Target, a DUF1893 domain-containing protein from Bacteroidales: MDELIRLLNEGNYSCVVRQGEETRTFSRRGVADLYDLYATDRAFLKGAWLADKVIGKGAAALMVLGGVSRVWTRVVSTPALALLRKGGVEVAYAEEAPCIINRTRTGRCPLETLCDVSDNPVELYPVIEDFVRRVREAGEKEKTISEK

Starting design, a 70-residue minibinder: GEEESYYPFLLKVRDEQGEPYLLYMYFSADDDDDDADSYYIKYFELRTLDGTLVERFPADSPVLSYFRLQ

Predicted structure:
Amino acid sequence: MDELIRLLNEGNYSCVVRQGEETRTFSRRGVADLYDLYATDRAFLKGAWLADKVIGKGAAALMVLGGVSRVWTRVVSTPALALLRKGGVEVAYAEEAPCIINRTRTGRCPLETLCDVSDNPVELYPVIEDFVRRVREAGEKEKTISEK
Amino acid sequence: GEEESYYPFLLKVRDEQGEPYLLYMYFSADDDDDDADSYYIKYFELRTLDGTLVERFPADSPVLSYFRLQ
Repeated sequence: MDELIRLLNEGNYSCVVRQGEETRTFSRRGVADLYDLYATDRAFLKGAWLADKVIGKGAAALMVLGGVSRVWTRVVSTPALALLRKGGVEVAYAEEAPCIINRTRTGRCPLETLCDVSDNPVELYPVIEDFVRRVREAGEKEKTISEK
Repeated sequence: GEEESYYPFLLKVRDEQGEPYLLYMYFSADDDDDDADSYYIKYFELRTLDGTLVERFPADSPVLSYFRLQ
């Protein structure tokens, strides 16, 4: 685990995942990269070790569904920590926060808030899927407009 | 200035008594940047299934904690 934590911090990644001898790294915030890994290569998550800078309830649900075995994070939300523990994921963290706040500190993260409706990762999955799709659709429209 | 885009997210939910509602979360993008976490909540609306507004809640409301997915 210490090697993953070092890679996370020194590489300025948001998330690093190790399955056996293979390591994958992600630099974008939010759940989209973890969602894509789950949706397209779920076997990579099963039994994997994961280090992440900020874990909210949505990411925790995906880690449980993927069968991640061990997680380290700098910040975990209280709801995310409860979900990880209930899902049998070994978790260590530097800080626990009541909820994940958005980057501008104006309020709660939208996905963190949406996840309040269930403590069941299976029920949360379609909520997470819909959120990722909606955010991507908004981003695609903005890119198309700015290219002209 | 241009108005910010609002992106409604709809959940079909039930209260403690099992009564069904439509819960809308309206959220918007911050300025364009590299982070996917640039979105923030504007407000919520709780509506009956026929679309009648029951109540609007501020962005910091714990309203979703009183409901469960249908």

The site centred on a largely hydrophobic patch on the target's helices, including Pro110, Thr113, Leu114, Val117, Val127 and Phe131. The binder covered it with Phe9, Leu11, Met25, Phe27, Ile41 and Phe44 from its strands, plus Leu64 and Leu69. Alongside, an acidic binder loop met the target's Arg29 and Arg103. All structures and binding changes described here were computed rather than measured.

The first trial combined I41M, L64R and F67D, and the predicted effect was strongly negative. Binder Ile41 had rested against target Pro110 and Thr113, Leu64 had covered target Thr113, Leu114 and Val117, and Phe67 had grazed Val117. The variant could not be placed reliably, so its contacts were unknown. Putting charges against a hydrophobic surface was a plausible cause, but no single replacement could be blamed.

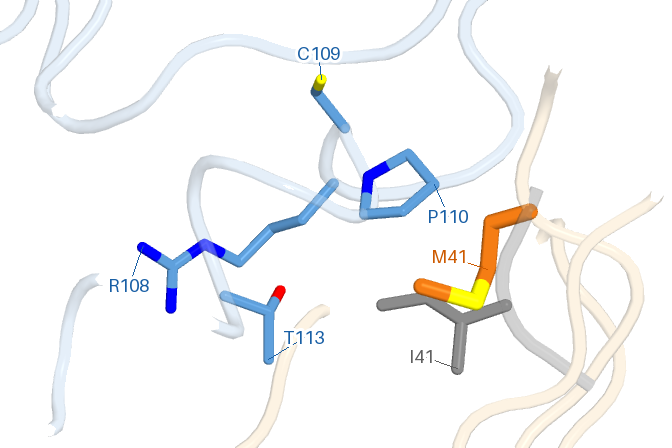
I41M near target Pro110 and Thr113, with the old side chain gray, the new one orange and target residues blue. Each close-up shows one of several predicted models, with close polar atoms joined by dashes; the discussion ignores those that don't recur across predictions.

D35E, in the acidic loop, left predicted binding about the same. Binder Asp35 had touched target Arg29 and formed a salt bridge with Arg103, whereas the longer glutamate only brushed Arg29. That salt bridge apparently contributed little, and the starting sequence remained the working design.

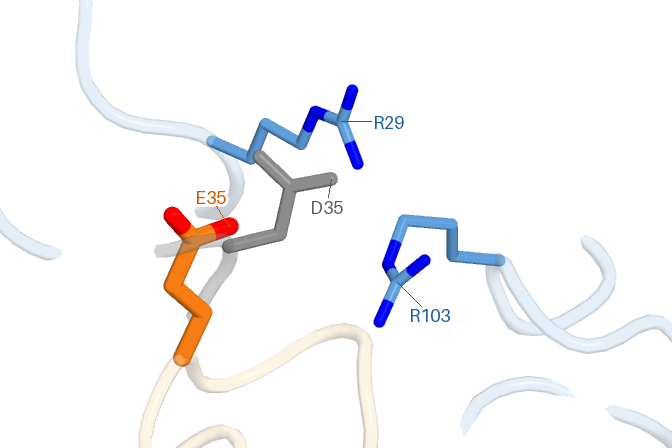
D35E beside target Arg29 and Arg103.

Together, P8V, L11I and S65K made no appreciable predicted difference and were not kept. Binder position 8 retained its hydrogen bond to target Arg134, made through the binder's backbone. Ile11 reached only target Val117, where leucine had also reached Leu114 and Val127. Lys65 leaned more fully on target Asp116 than serine had, but approached the like-charged Arg108. Small gains and losses may have cancelled.

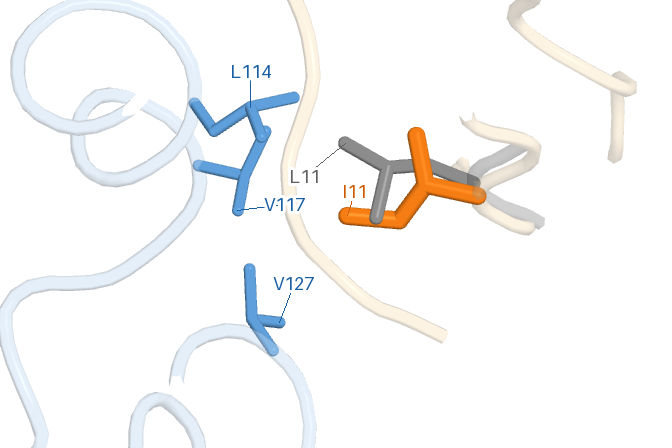
L11I with target Leu114, Val117 and Val127.

With P8A, F27L and L69H, the modelled interface deteriorated sharply. Binder Pro8 had hydrogen-bonded to target Arg134, and Phe27 had touched target Phe131. Leu69 had paired its backbone with target Val117 while lying against Val117, Glu123 and Val127. No dependable complex emerged to show what followed. A smaller side chain at 27 and a more polar one at 69 could both have weakened hydrophobic contact.

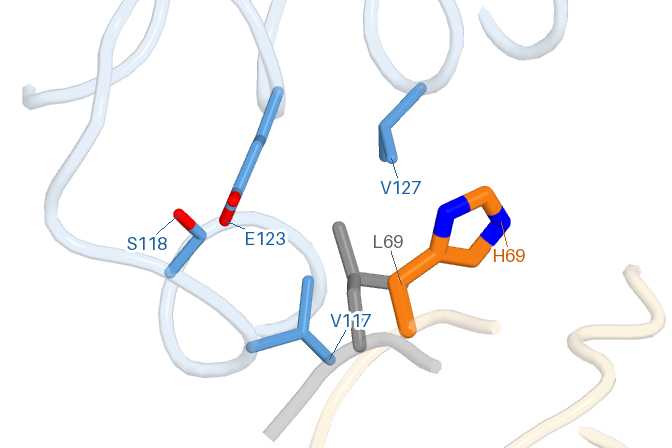
L69H among target Val117, Glu123 and Val127.

I41S alone brought a predicted loss. On the binder's third strand, isoleucine had covered target Pro110 and Thr113; serine instead hydrogen-bonded to Thr113 and the backbone of target Arg108. Neighbouring contacts rearranged too, with binder Met25 leaving Pro110 and Phe44 leaving Thr113, though some new ones formed. The hydrogen bonds seemingly did not repay the lost hydrophobic cover, perhaps because polar groups must give up bonds to water before bonding to each other.

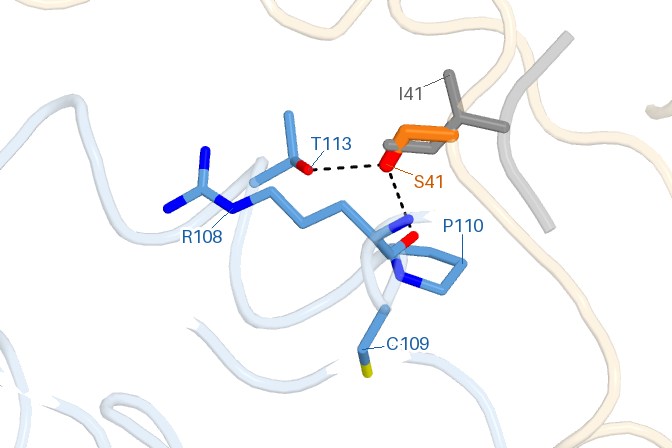
I41S with target Arg108, Pro110 and Thr113.

Predicted affinity increased with F9M, which entered the working design. On the binder's first strand, Phe9 had sat among target Leu114, Val127, Asp130, Phe131 and Arg134. Methionine kept these partners except Val127, so added contact did not explain the result. Its flexible, nonpolar chain may simply have fitted the space more comfortably than a rigid ring.

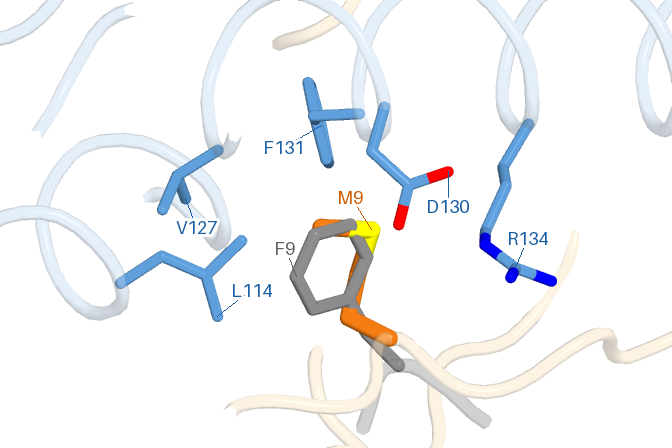
F9M amid target Leu114, Val127, Asp130, Phe131 and Arg134.

The combination of D34N, S65R and L69K was expected to hurt. Binder Asn34 found target Gly139, where aspartate had lacked a stable partner. Arg65, however, traded serine's slight contact with target Asp116 for a position near the positive Arg108. Lys69 preserved the backbone bond to target Val117 and still touched Val117 and Val127, but lost Glu123. Charge repulsion or a poorer match to the valines could have been responsible.

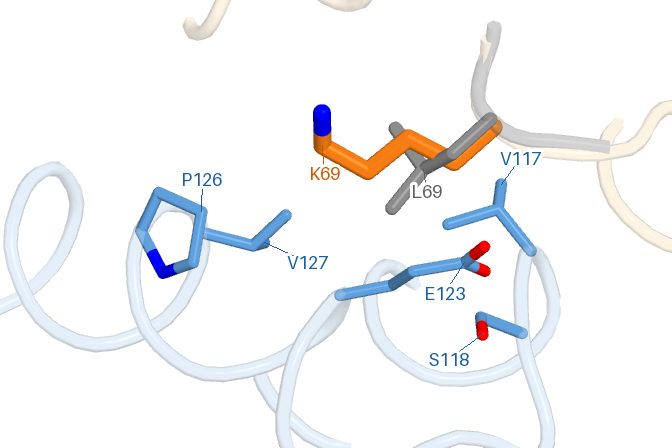
L69K near target Val117, Glu123 and Val127.

Y7W, P8E and F67W produced a large predicted loss. Binder Tyr7 had touched and hydrogen-bonded to target Lys141, Pro8 had bonded to target Arg134, and Phe67 had skimmed target Asp116 and Val117. The variant had no trustworthy binding arrangement. The bulky tryptophans may have been hard to accommodate, although their effect could not be separated from that of the new charge.

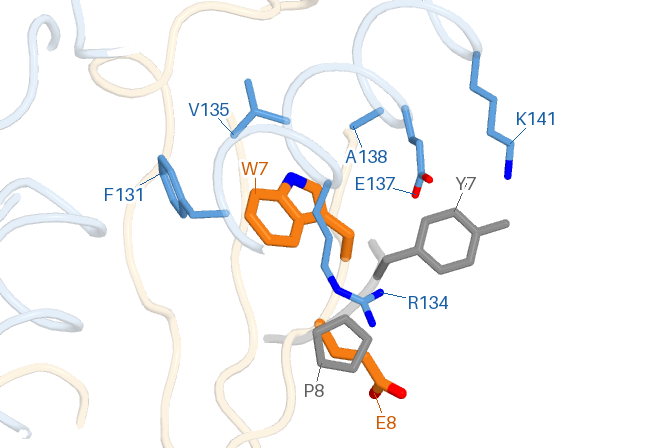
Y7W and P8E beside target Arg134, Ala138 and Lys141.

Reversing a loop charge with D35R was essentially neutral in the prediction and was not adopted. In the working design, binder Asp35 had salt bridges to target Arg29 and Arg103. Arginine gave these up and put a positive charge near Arg103. The contacts alone would have suggested a penalty; perhaps water and loop mobility softened it.

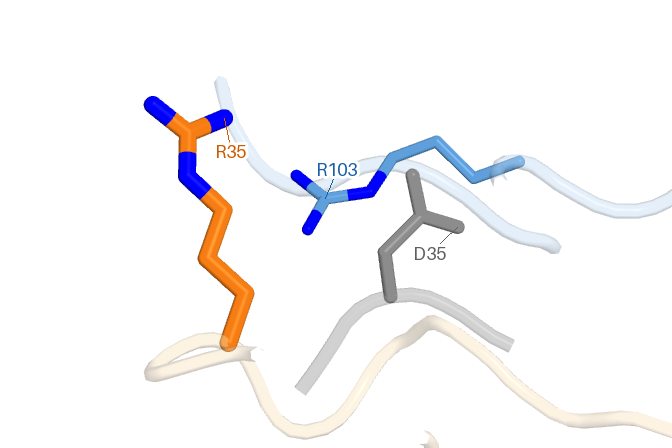
D35R near target Arg103, with the old binder laid onto the new pose.

After M9S, predicted affinity decreased steeply. Binder Met9 had touched target Leu114, Asp130, Phe131 and Arg134, while serine reached only Leu114. Taken with the phenylalanine result, this suggested that position 9 needed a sizeable hydrophobic side chain, and that a short polar one left the space poorly filled.

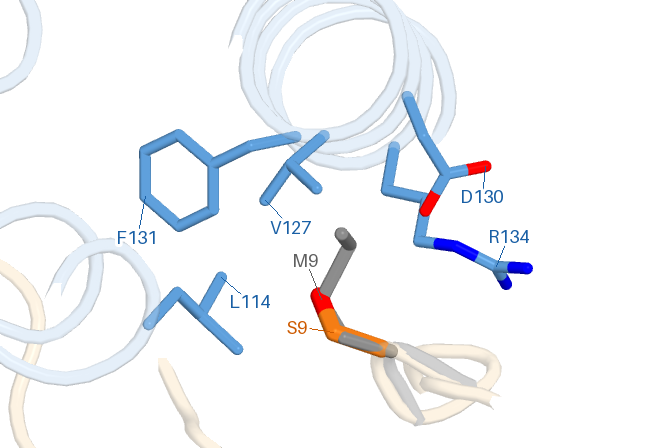
M9S with target Leu114, Asp130, Phe131 and Arg134.

D37I scarcely changed predicted binding, so the working design stayed as it was. Binder Asp37 had lain against target Arg103, and isoleucine made no lasting contact with the target. As at position 35, this aspartate appeared dispensable.

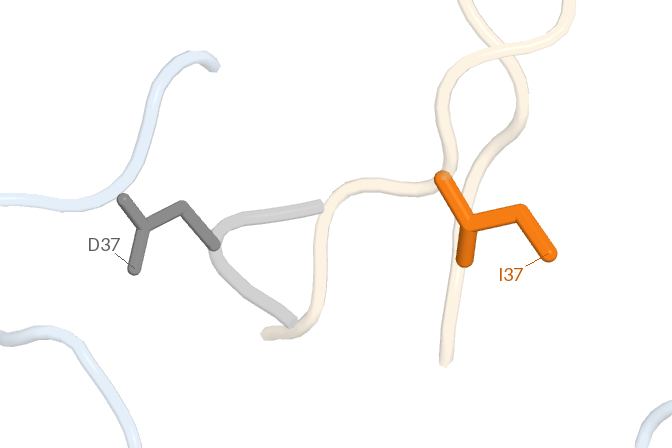
D37I with the old binder laid onto the new pose and no target residue close enough to draw.

When F27M, D35R and A36E were made together, the modelled interface improved, and all three were carried forward. On the second strand, binder Met27 settled against target Phe131 and Arg134, where Phe27 in the working design had only grazed Val135. Ala36 had made glancing contacts, but Glu36 lay against target Gly30, Val31 and Phe131 and hydrogen-bonded to the backbone of Val31 and Ala32. A carboxylate generally suits the free backbone NH groups at the start of a helix.

Binder Arg35 touched target Arg103 despite their like charges, and binder Ser38 gained a hydrogen bond to that arginine. Since D35R alone had been neutral, Met27, Glu36 or both were the likelier source of the gain.

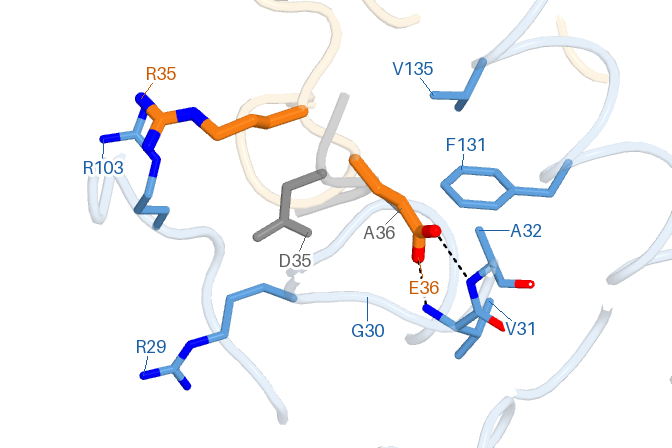
A36E and D35R with target Gly30, Val31, Ala32, Arg103 and Phe131.

M27F, Y39D and I41A were expected to hurt badly. The restored binder Phe27 still touched target Phe131 and Arg134 and added Val135. Asp39, though, lost tyrosine's contact with Val135 and its backbone hydrogen bond to target Asn102, while Ala41 kept target Pro110 but lost Thr113. The whole binder shifted, and its Leu11 came away from target Leu114 and Val117. Shrinking positions 39 and 41 may have removed support that held the strands in place.

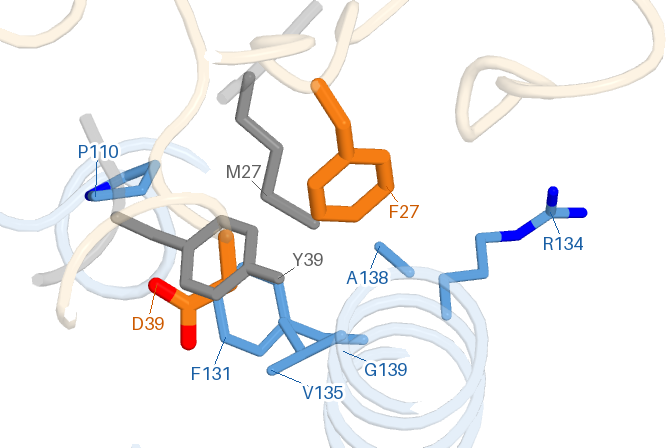
M27F and Y39D near target Phe131, Arg134 and Val135.

The predicted effect of Y40M, L64R and L69R was severely negative. Binder Tyr40 had been marginal to the interface, but Leu64 had covered target Thr113 and Val117, and Leu69 had met target Val117, Glu123 and Val127. The variant's placement was too uncertain to read contacts from. Replacing both leucines with charged residues around Val117 was the likeliest problem, though neither was ever changed alone.

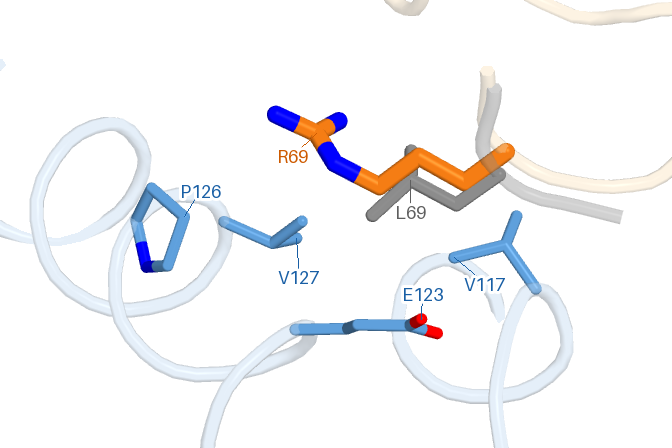
L69R beside target Val117, Glu123 and Val127.

E4F, Y7I and D37E gave a predicted gain and joined the working design. Binder position 4 had no persistent target contact before or after. Ile7 kept the contact tyrosine now made with target Ala138 and added Arg134, whose long aliphatic stem can suit a hydrophobic neighbour. Glu37 stayed against target Arg29 and Arg103 and retained the backbone pairing with Arg103, but lost the salt bridge. The added contact at Ile7 offered one explanation, which this trial could not isolate.

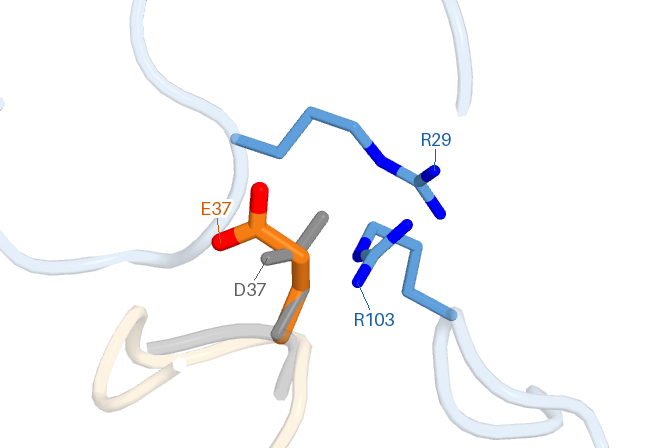
D37E with target Arg29 and Arg103.

Predicted affinity decreased greatly with M9R, E36Y and E37Y, and no credible bound arrangement was found. Arginine brought a charge to where binder Met9 had nestled against target Leu114 and Phe131. Tyr36 removed the carboxylate that had bonded to the target backbone at Val31 and Ala32, and Tyr37 added bulk where glutamate had met target Arg29 and Arg103. Any of these could have contributed.

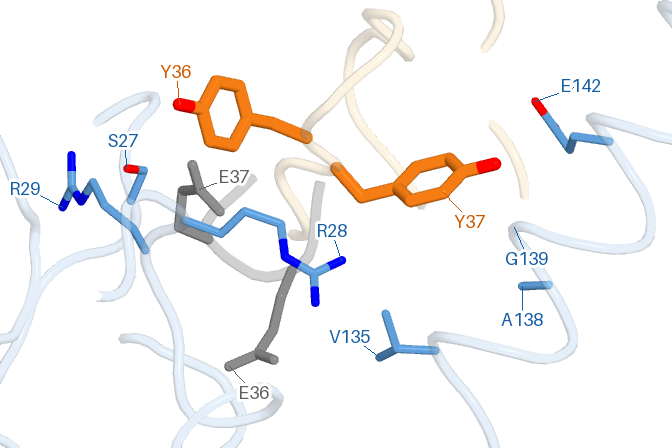
E36Y and E37Y near target Arg29, Val135 and Glu142, with the variant laid onto the earlier design's pose.

D34Y, E37D and Y39F left the prediction roughly level and were not retained. Binder Tyr34 lay against target Ala138, Gly139 and Glu142, where aspartate had made only faint contact. Asp37 regained its salt bridge to target Arg103, and binder Asp31 took over another from Asp33. Phe39 kept target Val135 but lost the backbone bond to Asn102. The added loop contacts thus brought no net predicted benefit.

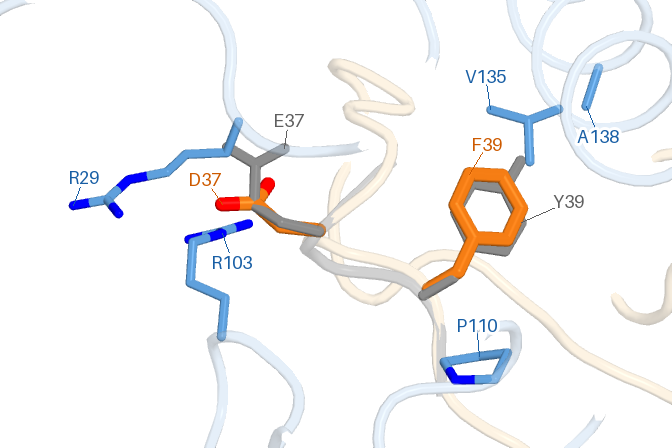
E37D and Y39F with target Arg29, Arg103 and Val135.

The best design overall carried E4F, Y7I, F9M, F27M, D35R, A36E and D37E. It showed a large predicted gain over the start, and its interface was modelled with confidence.

Final sequence: GEEFSYIPMLLKVRDEQGEPYLLYMYMSADDDDDREESYYIKYFELRTLDGTLVERFPADSPVLSYFRLQ

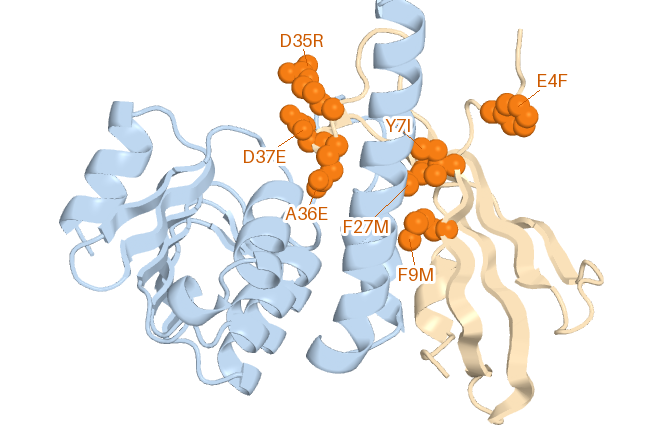
The final complex, with the target pale blue, the binder pale orange and side chains that differ from the start as orange spheres.

Against this target, the predictions favored well-fitted hydrophobic cover of the helical patch. The clearest evidence came from single replacements. At binder position 9, facing target Leu114 and Phe131, methionine did better than phenylalanine and far better than serine. At position 41, over target Pro110 and Thr113, isoleucine did better than a hydrogen-bonding serine. Binder Ile7, Leu11, Met25, Met27, Phe44, Leu64 and Leu69 completed the cover, with an aromatic residue at 39 against target Val135, although support for these came only from contacts or combined replacements.

In the loop, the favored design had binder Glu36 bonded to the backbone of target Val31 and Ala32, and binder positions 37 and 38 hydrogen-bonded to target Arg103. Individual salt bridges seemed to matter little, since positions 35 and 37 each tolerated losing their negative charge. The predictions argued against small polar residues at binder positions 9 and 41 and, less directly, against charged or polar substitutes for Met9, Leu64 and Leu69.